Redesigning a minibinder against a Laribacter DUF2442 protein

The target is a DUF2442 domain-containing protein from Laribacter: MEHRPADTPAADLHFVSLGFDATHLTARLSSGKDLRVPLAWFPRLRDATPEQLQQFKLLPREIHWDMLRFDLCLDGLLHLCHNNQAGPH

The starting binder has 65 residues: QKMSAEELVIAVINWAFTMEDDDEDYELTPENLEQIRKEYGDSFVDFVKFIIRYKKERKKKKKKK

Structure prediction before any mutation:
């Protein structure tokens, strides 16, 4: 690699915070972007209580719900959100 | 059995992101991929292919006891 730009967003990207409402999770990234994802895609999260959802471990590139035995990875969420502009209507 | 594109995506997601590692791999047929493409577009096909590969690689790394 001839150059090492500090502006490779995906390589520097990490989770900053995570929030939920009744239908979606929202992951804030270090870029300032929000990934908004329907909980309906994740039965273990959709069926969890609000209390269980809040008991997550936020790692730089992963979200772990150890009590639910379920992990999400950043690259997976990025792929899932790639077409969120179209929306399901 | 005939699954909708939505059910196929949910099944793959649930298999790929659960911490339980059964020895069985999830397989999507070319017909399943076309159903997903028609309903959700090419990016969702890329998504399901990515998470299938991701899970398989994680299972290989976890096979040490």
């Amino acid at each position: 690699m001839e150059h090492r730009p500090a502006d490779t967003p995906a390589a520097d990207l990490h989770f900053v915070s995570l929030g939920f409402d009744a239908t979606h999770l929202t992951a804030r990234l270090s870029s300032g972007k929000d990934l908004r994802v329907p909980l309906a895609w994740f039965p273990r999260l959709r069926d969890a209580t609000p209390e269980q959802l809040q008991q997550f471990k936020l790692l730089p590139r992963e979200i772990h719900w150890d009590m639910l035995r379920f992990d999400l990875c950043l690259d997976g969420l990025l792929h899932l959100c790639h077409n969120n502009q179209a929306g399901p209507h | 059995q005939k699954m909708s594109a939505e059910e196929l995506v949910i099944a793959v997601i649930n298999w790929a992101f659960t911490m339980e590692d059964d020895d069985e791999d999830y397989e999507l047929t070319p017909e399943n991929l076309e159903q997903i493409r028609k309903e959700y577009g090419d990016s969702f096909v890329d998504f399901v292919k990515f998470i299938i590969r991701y899970k398989k690689e994680r299972k290989k790394k976890k096979k040490k006891k």

The site combines a hydrophobic patch around target Trp41, Phe42 and Leu80 with a strand from Arg69 to Cys73 and the nearby Arg44. The binder meets it mainly with its first and third helices and the loop following the first. All structures and binding outcomes here are predicted, not measured. Each trial modifies the parent sequence, the best binder so far.

Trial 1 makes the replacements Phe17Val, Met19Phe and Arg58Val. Binder Phe17 and Met19 lie along the target strand, making backbone hydrogen bonds to Asp71 and Arg69, while binder Arg58 grazes Asp71. Predicted binding falls steeply. No reliable pose emerges; disturbed packing along the strand is a plausible cause.

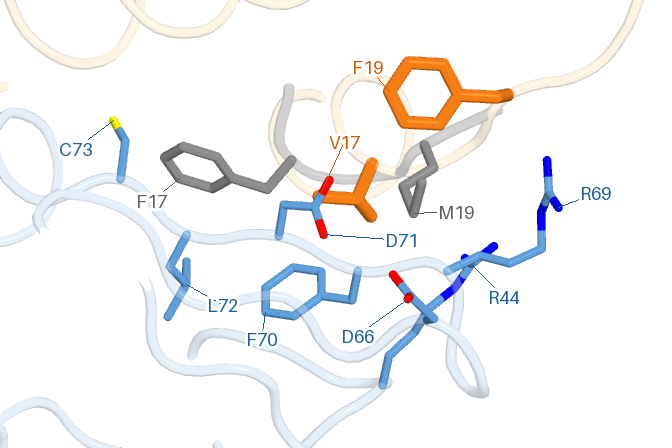
Phe17Val and Met19Phe beside target Arg69 to Cys73, with old side chains gray, new ones orange and target residues blue. These views use one predicted model apiece and draw its polar contacts as dashes; the text counts only contacts that most of the models share.

Trial 2 tests Ile13Thr in the first helix, where isoleucine rests against target Trp41 and Phe42. Modelled binding moves down relative to the parent sequence. Threonine keeps only Phe42, and binder Ile10 and Tyr40 also leave Trp41, so poorer coverage of that ring probably explains the loss.

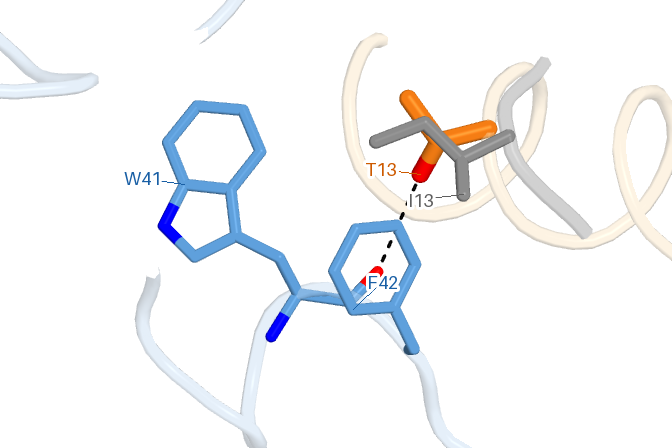
Ile13Thr beside target Trp41 and Phe42.

Trial 3 combines Met19Gln, Glu20Met and Phe47Leu. Met19 follows the target strand, Glu20 forms salt bridges with target Arg44 and Arg69, and Phe47 covers target His79 and Leu80. The computed interaction loses much of its strength. The binder cannot be placed confidently, perhaps because charge pairing and aromatic packing are removed together.

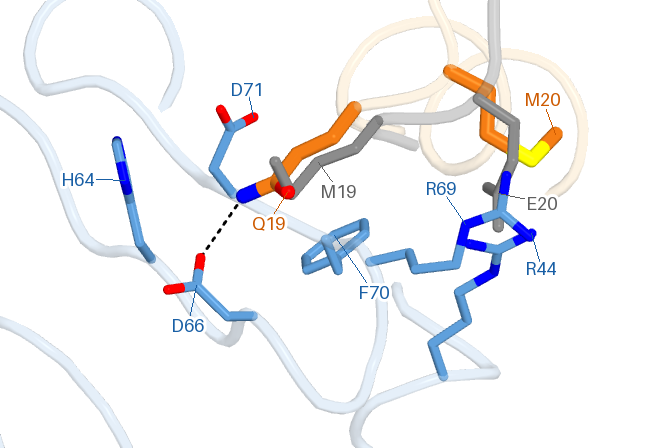
Met19Gln and Glu20Met beside target Arg44, Arg69 and Asp71.

Trial 4 pairs Ile10Met with Ser43Ala. Ile10 sits on target Trp41 and Pro43, and Ser43 hydrogen-bonds to target Asn83. The predicted hold is far looser. Without a dependable pose, we cannot tell whether the branched side chain or the hydroxyl is missed more.

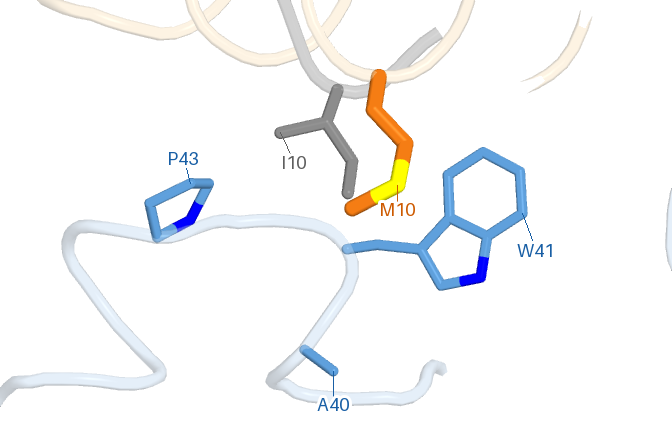
Ile10Met beside target Trp41 and Pro43.

Trial 5 introduces Asn14Asp and Phe44Met. Asn14 only brushes target Pro43 and Arg44, while Phe44 contacts target Trp41 and Leu80. Predicted binding rises, and this becomes the parent sequence. Asp14 forms a salt bridge with target Arg44, and Met44 keeps Trp41 but releases Leu80. The new charge pair is the likelier benefit, though neither replacement is tested alone.

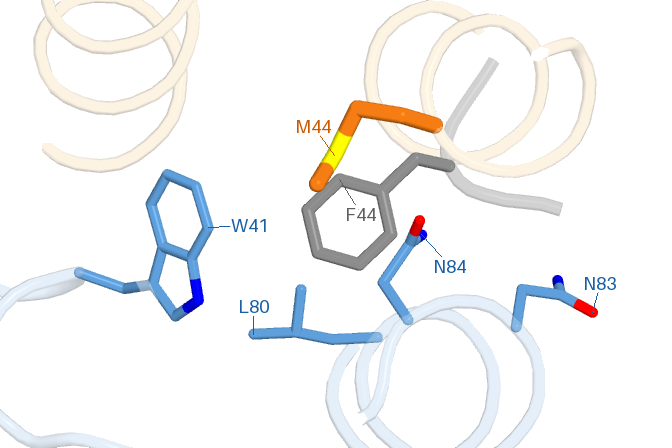
Phe44Met beside target Trp41, Leu80 and Asn84.

Trial 6 makes Phe17His, Glu20Trp and Ser43Asn. Phe17 lies across target Phe70 to Leu72, Glu20 pairs with target Arg69, and Ser43 touches target Asn83. Modelled binding moves sharply down. Each new residue keeps those partners, but tryptophan cannot make the salt bridge. That loss, or a polar histidine against hydrophobic side chains, may be responsible.

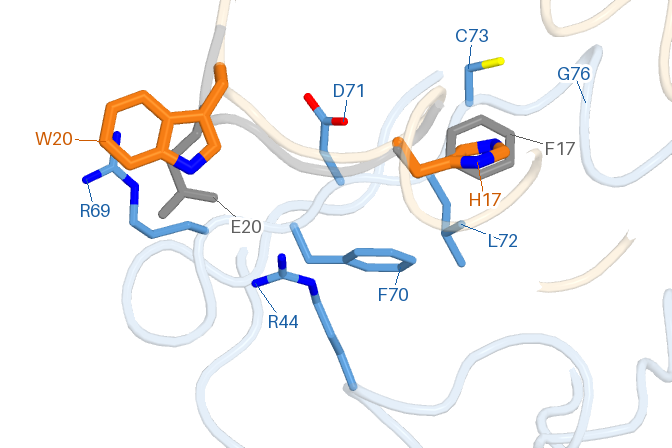
Phe17His and Glu20Trp beside target Arg69 to Leu72.

Trial 7 combines Glu6Lys and Phe47His. Glu6 touches target Pro88, and Phe47 meets target Gly76, His79 and Leu80. The computed interaction weakens greatly. Lys6 finds no stable partner, and His47 hydrogen-bonds to His79 but leaves Leu80. Binder Tyr40 and Met44 also lose target Trp41, suggesting that the polar bond is a poor exchange for hydrophobic packing.

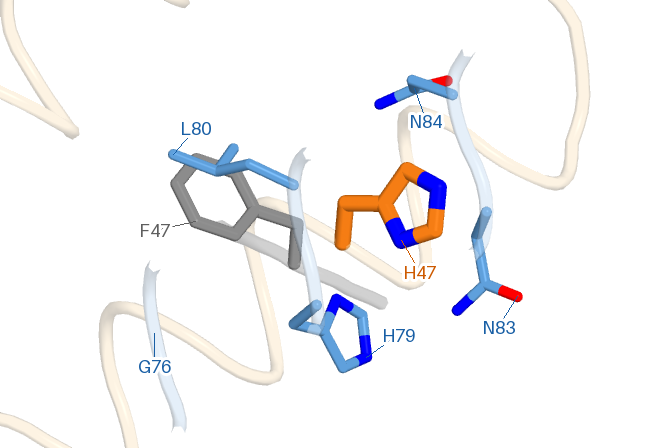
Phe47His beside target His79, Leu80 and Asn83.

Trial 8 brings Val9Ile, Met19Glu and Lys65Gln. Val9 touches target Trp41, Met19 contacts target Asp66 and the strand, and Lys65 has no lasting partner. The predicted hold tightens, and all three are carried forward. Ile9 stays on Trp41, perhaps covering it better, and Gln65 remains free. Glu19 keeps the backbone bond to target Arg69 but approaches the like charges of Asp66 and Asp71, so the contacts do not readily explain the gain.

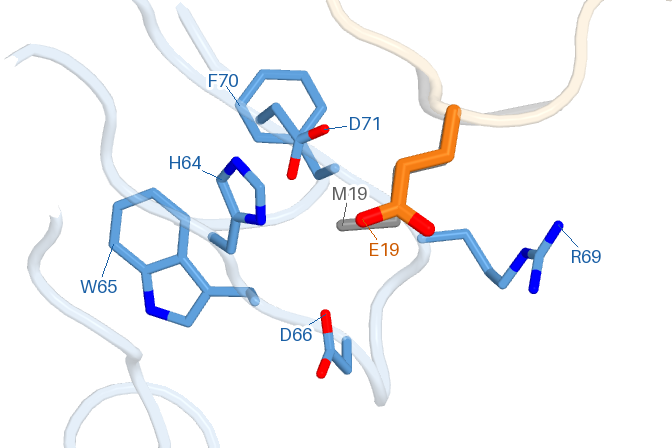
Met19Glu beside target Asp66, Arg69 and Asp71.

Trial 9 tests Ile10Leu, Asp46Glu and Arg58Trp. Ile10 contacts target Trp41, Pro43 and Pro88, Asp46 skims target His79, and Arg58 now pairs with target Asp71. Predicted binding drops a long way. No trustworthy pose remains; altered branching beside Trp41 and removal of the positive charge are both candidates.

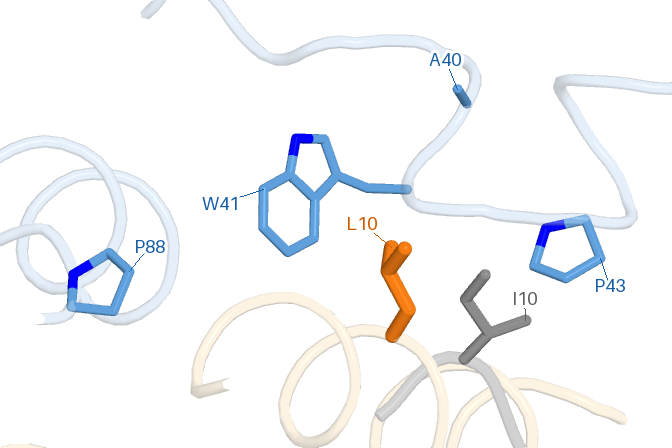
Ile10Leu beside target Trp41, Pro43 and Pro88.

Trial 10 makes Arg58Lys alone, at the salt bridge to target Asp71. Modelled binding moves neither up nor down appreciably, and the parent sequence stays. Lysine preserves the bridge, so either positive side chain seems adequate.

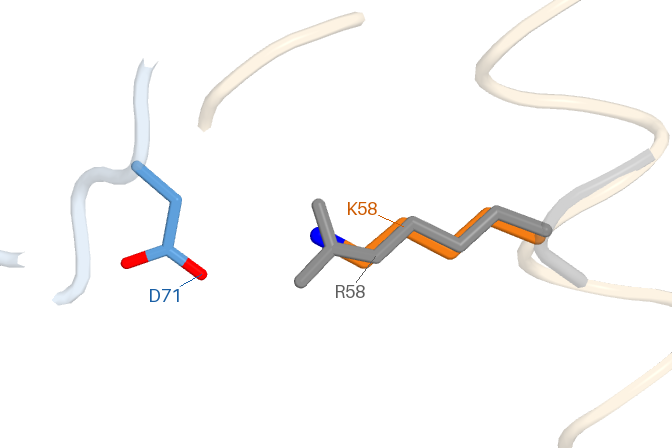
Arg58Lys beside target Asp71.

Trial 11 tests Ile13Lys, replacing the isoleucine on target Trp41 and Phe42. The computed interaction becomes far weaker. The binder has no convincing placement, probably because burying a charge against this hydrophobic patch is costly.

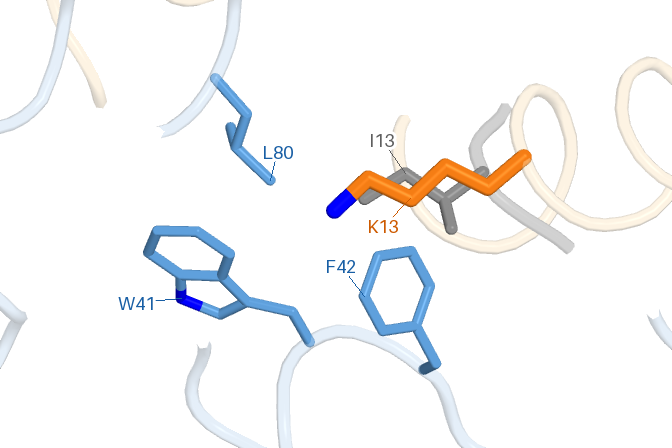
Ile13Lys beside target Trp41, Phe42 and Leu80.

Trial 12 makes Thr18Ser in the loop, where threonine hydrogen-bonds to target Arg44 and the backbone of Arg69. The predicted hold is tighter, giving a new parent sequence. Serine keeps only the Arg44 bond, but binder Asp14 now packs against that arginine and binder Glu20 regains its salt bridge to it. Removing the methyl group may let these residues gather more closely around Arg44.

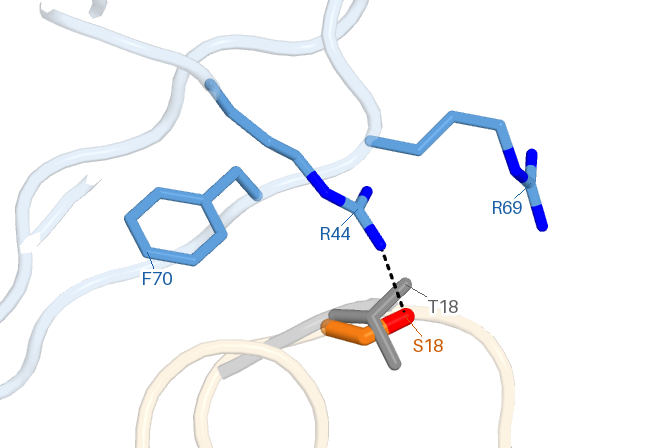
Thr18Ser beside target Arg44, Arg69 and Phe70.

Trial 13 combines Glu19Gln, Ser43Glu and Met44Ile. Glu19 lies near target Asp66 and Asp71, Ser43 bonds to the backbone of target Asn83, and Met44 touches target Trp41 and Asn84. Predicted binding stays about level, and nothing is adopted. Gln19 hydrogen-bonds to both aspartates, but Glu43 loses the backbone bond and Ile44 merely brushes target Leu80. Gains and losses may cancel.

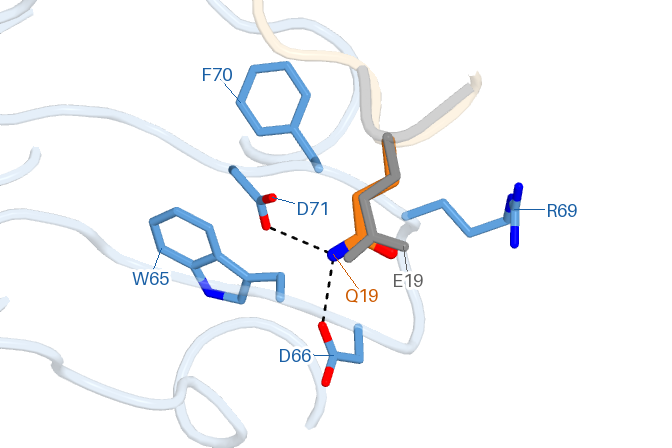
Glu19Gln beside target Asp66, Arg69 and Asp71.

Trial 14 pairs Ile10Pro with Ile13Thr. Both isoleucines contact target Trp41, the first also reaching Pro43 and the second Phe42. Modelled binding hardly moves, and the parent sequence stands. Pro10 keeps both partners, while Thr13 touches Phe42 and hydrogen-bonds to the Trp41 backbone. That bond, absent in trial 2, may explain why threonine is tolerated in this altered setting.

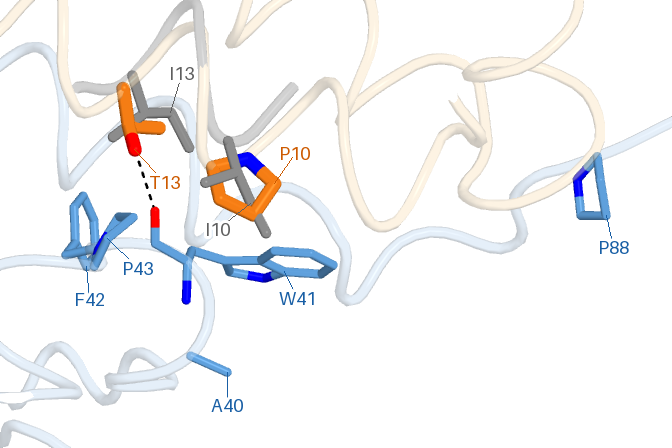
Ile10Pro and Ile13Thr beside target Trp41, Phe42 and Pro43.

Trial 15 makes Met44His and Phe47Thr in the third helix. Met44 contacts target Trp41 and Asn84, and Phe47 covers target His79 and Leu80. The computed interaction loses a great deal of strength. His44 shifts to target Asn83, and Thr47 keeps its partners while bonding to Asn83, to which binder Ser43 loses its own bond. Reduced hydrophobic coverage is the likely cost.

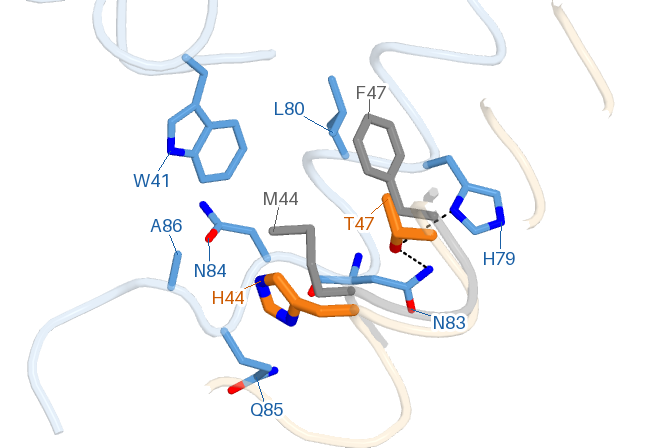
Met44His and Phe47Thr beside target Trp41, His79, Leu80 and Asn83.

Trial 16 tests Ile13Leu and Ser43Gln. Ile13 rests on target Trp41 and Phe42, and Ser43 bonds to the backbone of target Asn83. The predicted hold loosens. Leucine keeps both aromatic partners, while glutamine touches Asn83 without the bond. Either the missing bond or a subtly poorer leucine fit could account for it.

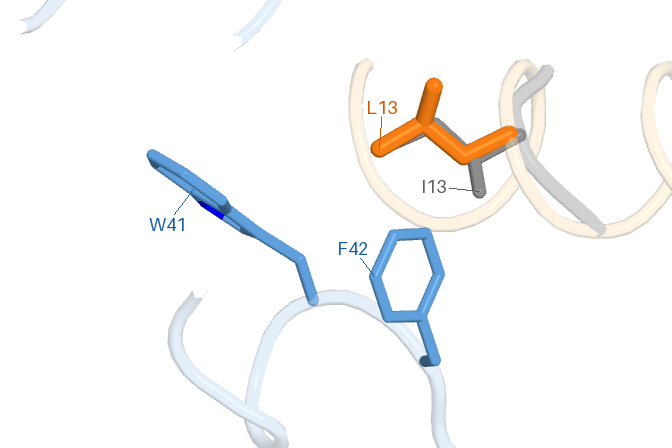
Ile13Leu beside target Trp41 and Phe42.

Trial 17 combines Glu6Met, Glu19Val and Phe47Trp. Glu6 touches target Pro88, Glu19 follows the target strand, and Phe47 lies on target His79 and Leu80. Predicted binding declines. Those contacts survive, Val19 removes the like-charge approach, and Trp47 adds a bond to the backbone of target Gly76, so the contacts leave this loss unexplained.

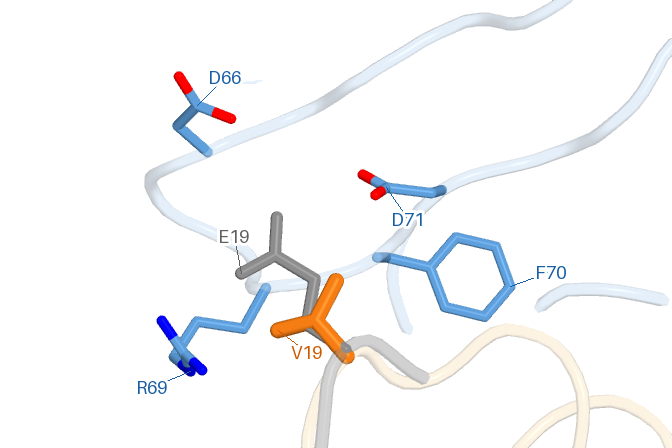
Glu19Val beside target Asp66, Arg69 and Asp71.

The best design comes from trial 12 and carries Val9Ile, Asn14Asp, Thr18Ser, Met19Glu, Phe44Met and Lys65Gln. Its interface is confidently modelled, and its predicted binding is far better than that of the starting binder: QKMSAEELIIAVIDWAFSEEDDDEDYELTPENLEQIRKEYGDSMVDFVKFIIRYKKERKKKKKKQ

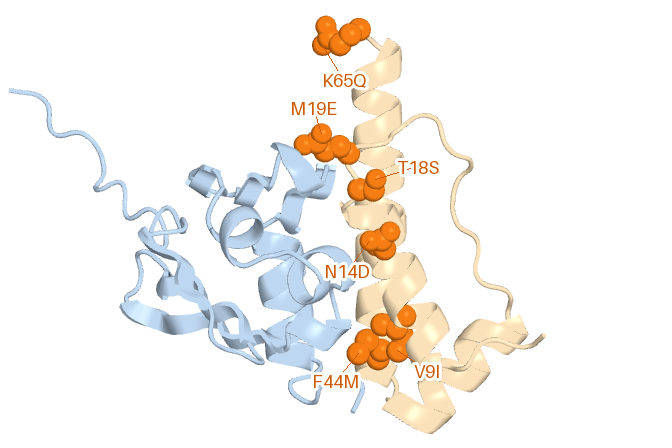
The final complex, with the target pale blue, the binder pale orange and side chains that differ from the start as orange spheres.

The predictions favor a binder that covers target Trp41, Phe42 and Leu80 with hydrophobic side chains: isoleucines at binder positions 9, 10 and 13, with Tyr40, Met44 and Phe47. Around target Arg44 and Arg69, they favor acidic residues at binder positions 14 and 20 and a serine at 18, the only improvement isolated by a single replacement. Binder Phe17 and position 19 make backbone bonds to the target strand, with some freedom in the side chain at 19. A small hydrogen-bonding residue at binder position 43 appears to suit target Asn83, and either arginine or lysine serves at 58.

The clearest thing to avoid is lysine at binder position 13. Designs with polar residues at 17, 44 or 47, or without the acid at 20, are also predicted to bind much worse, though those replacements always come with others and their separate costs remain uncertain.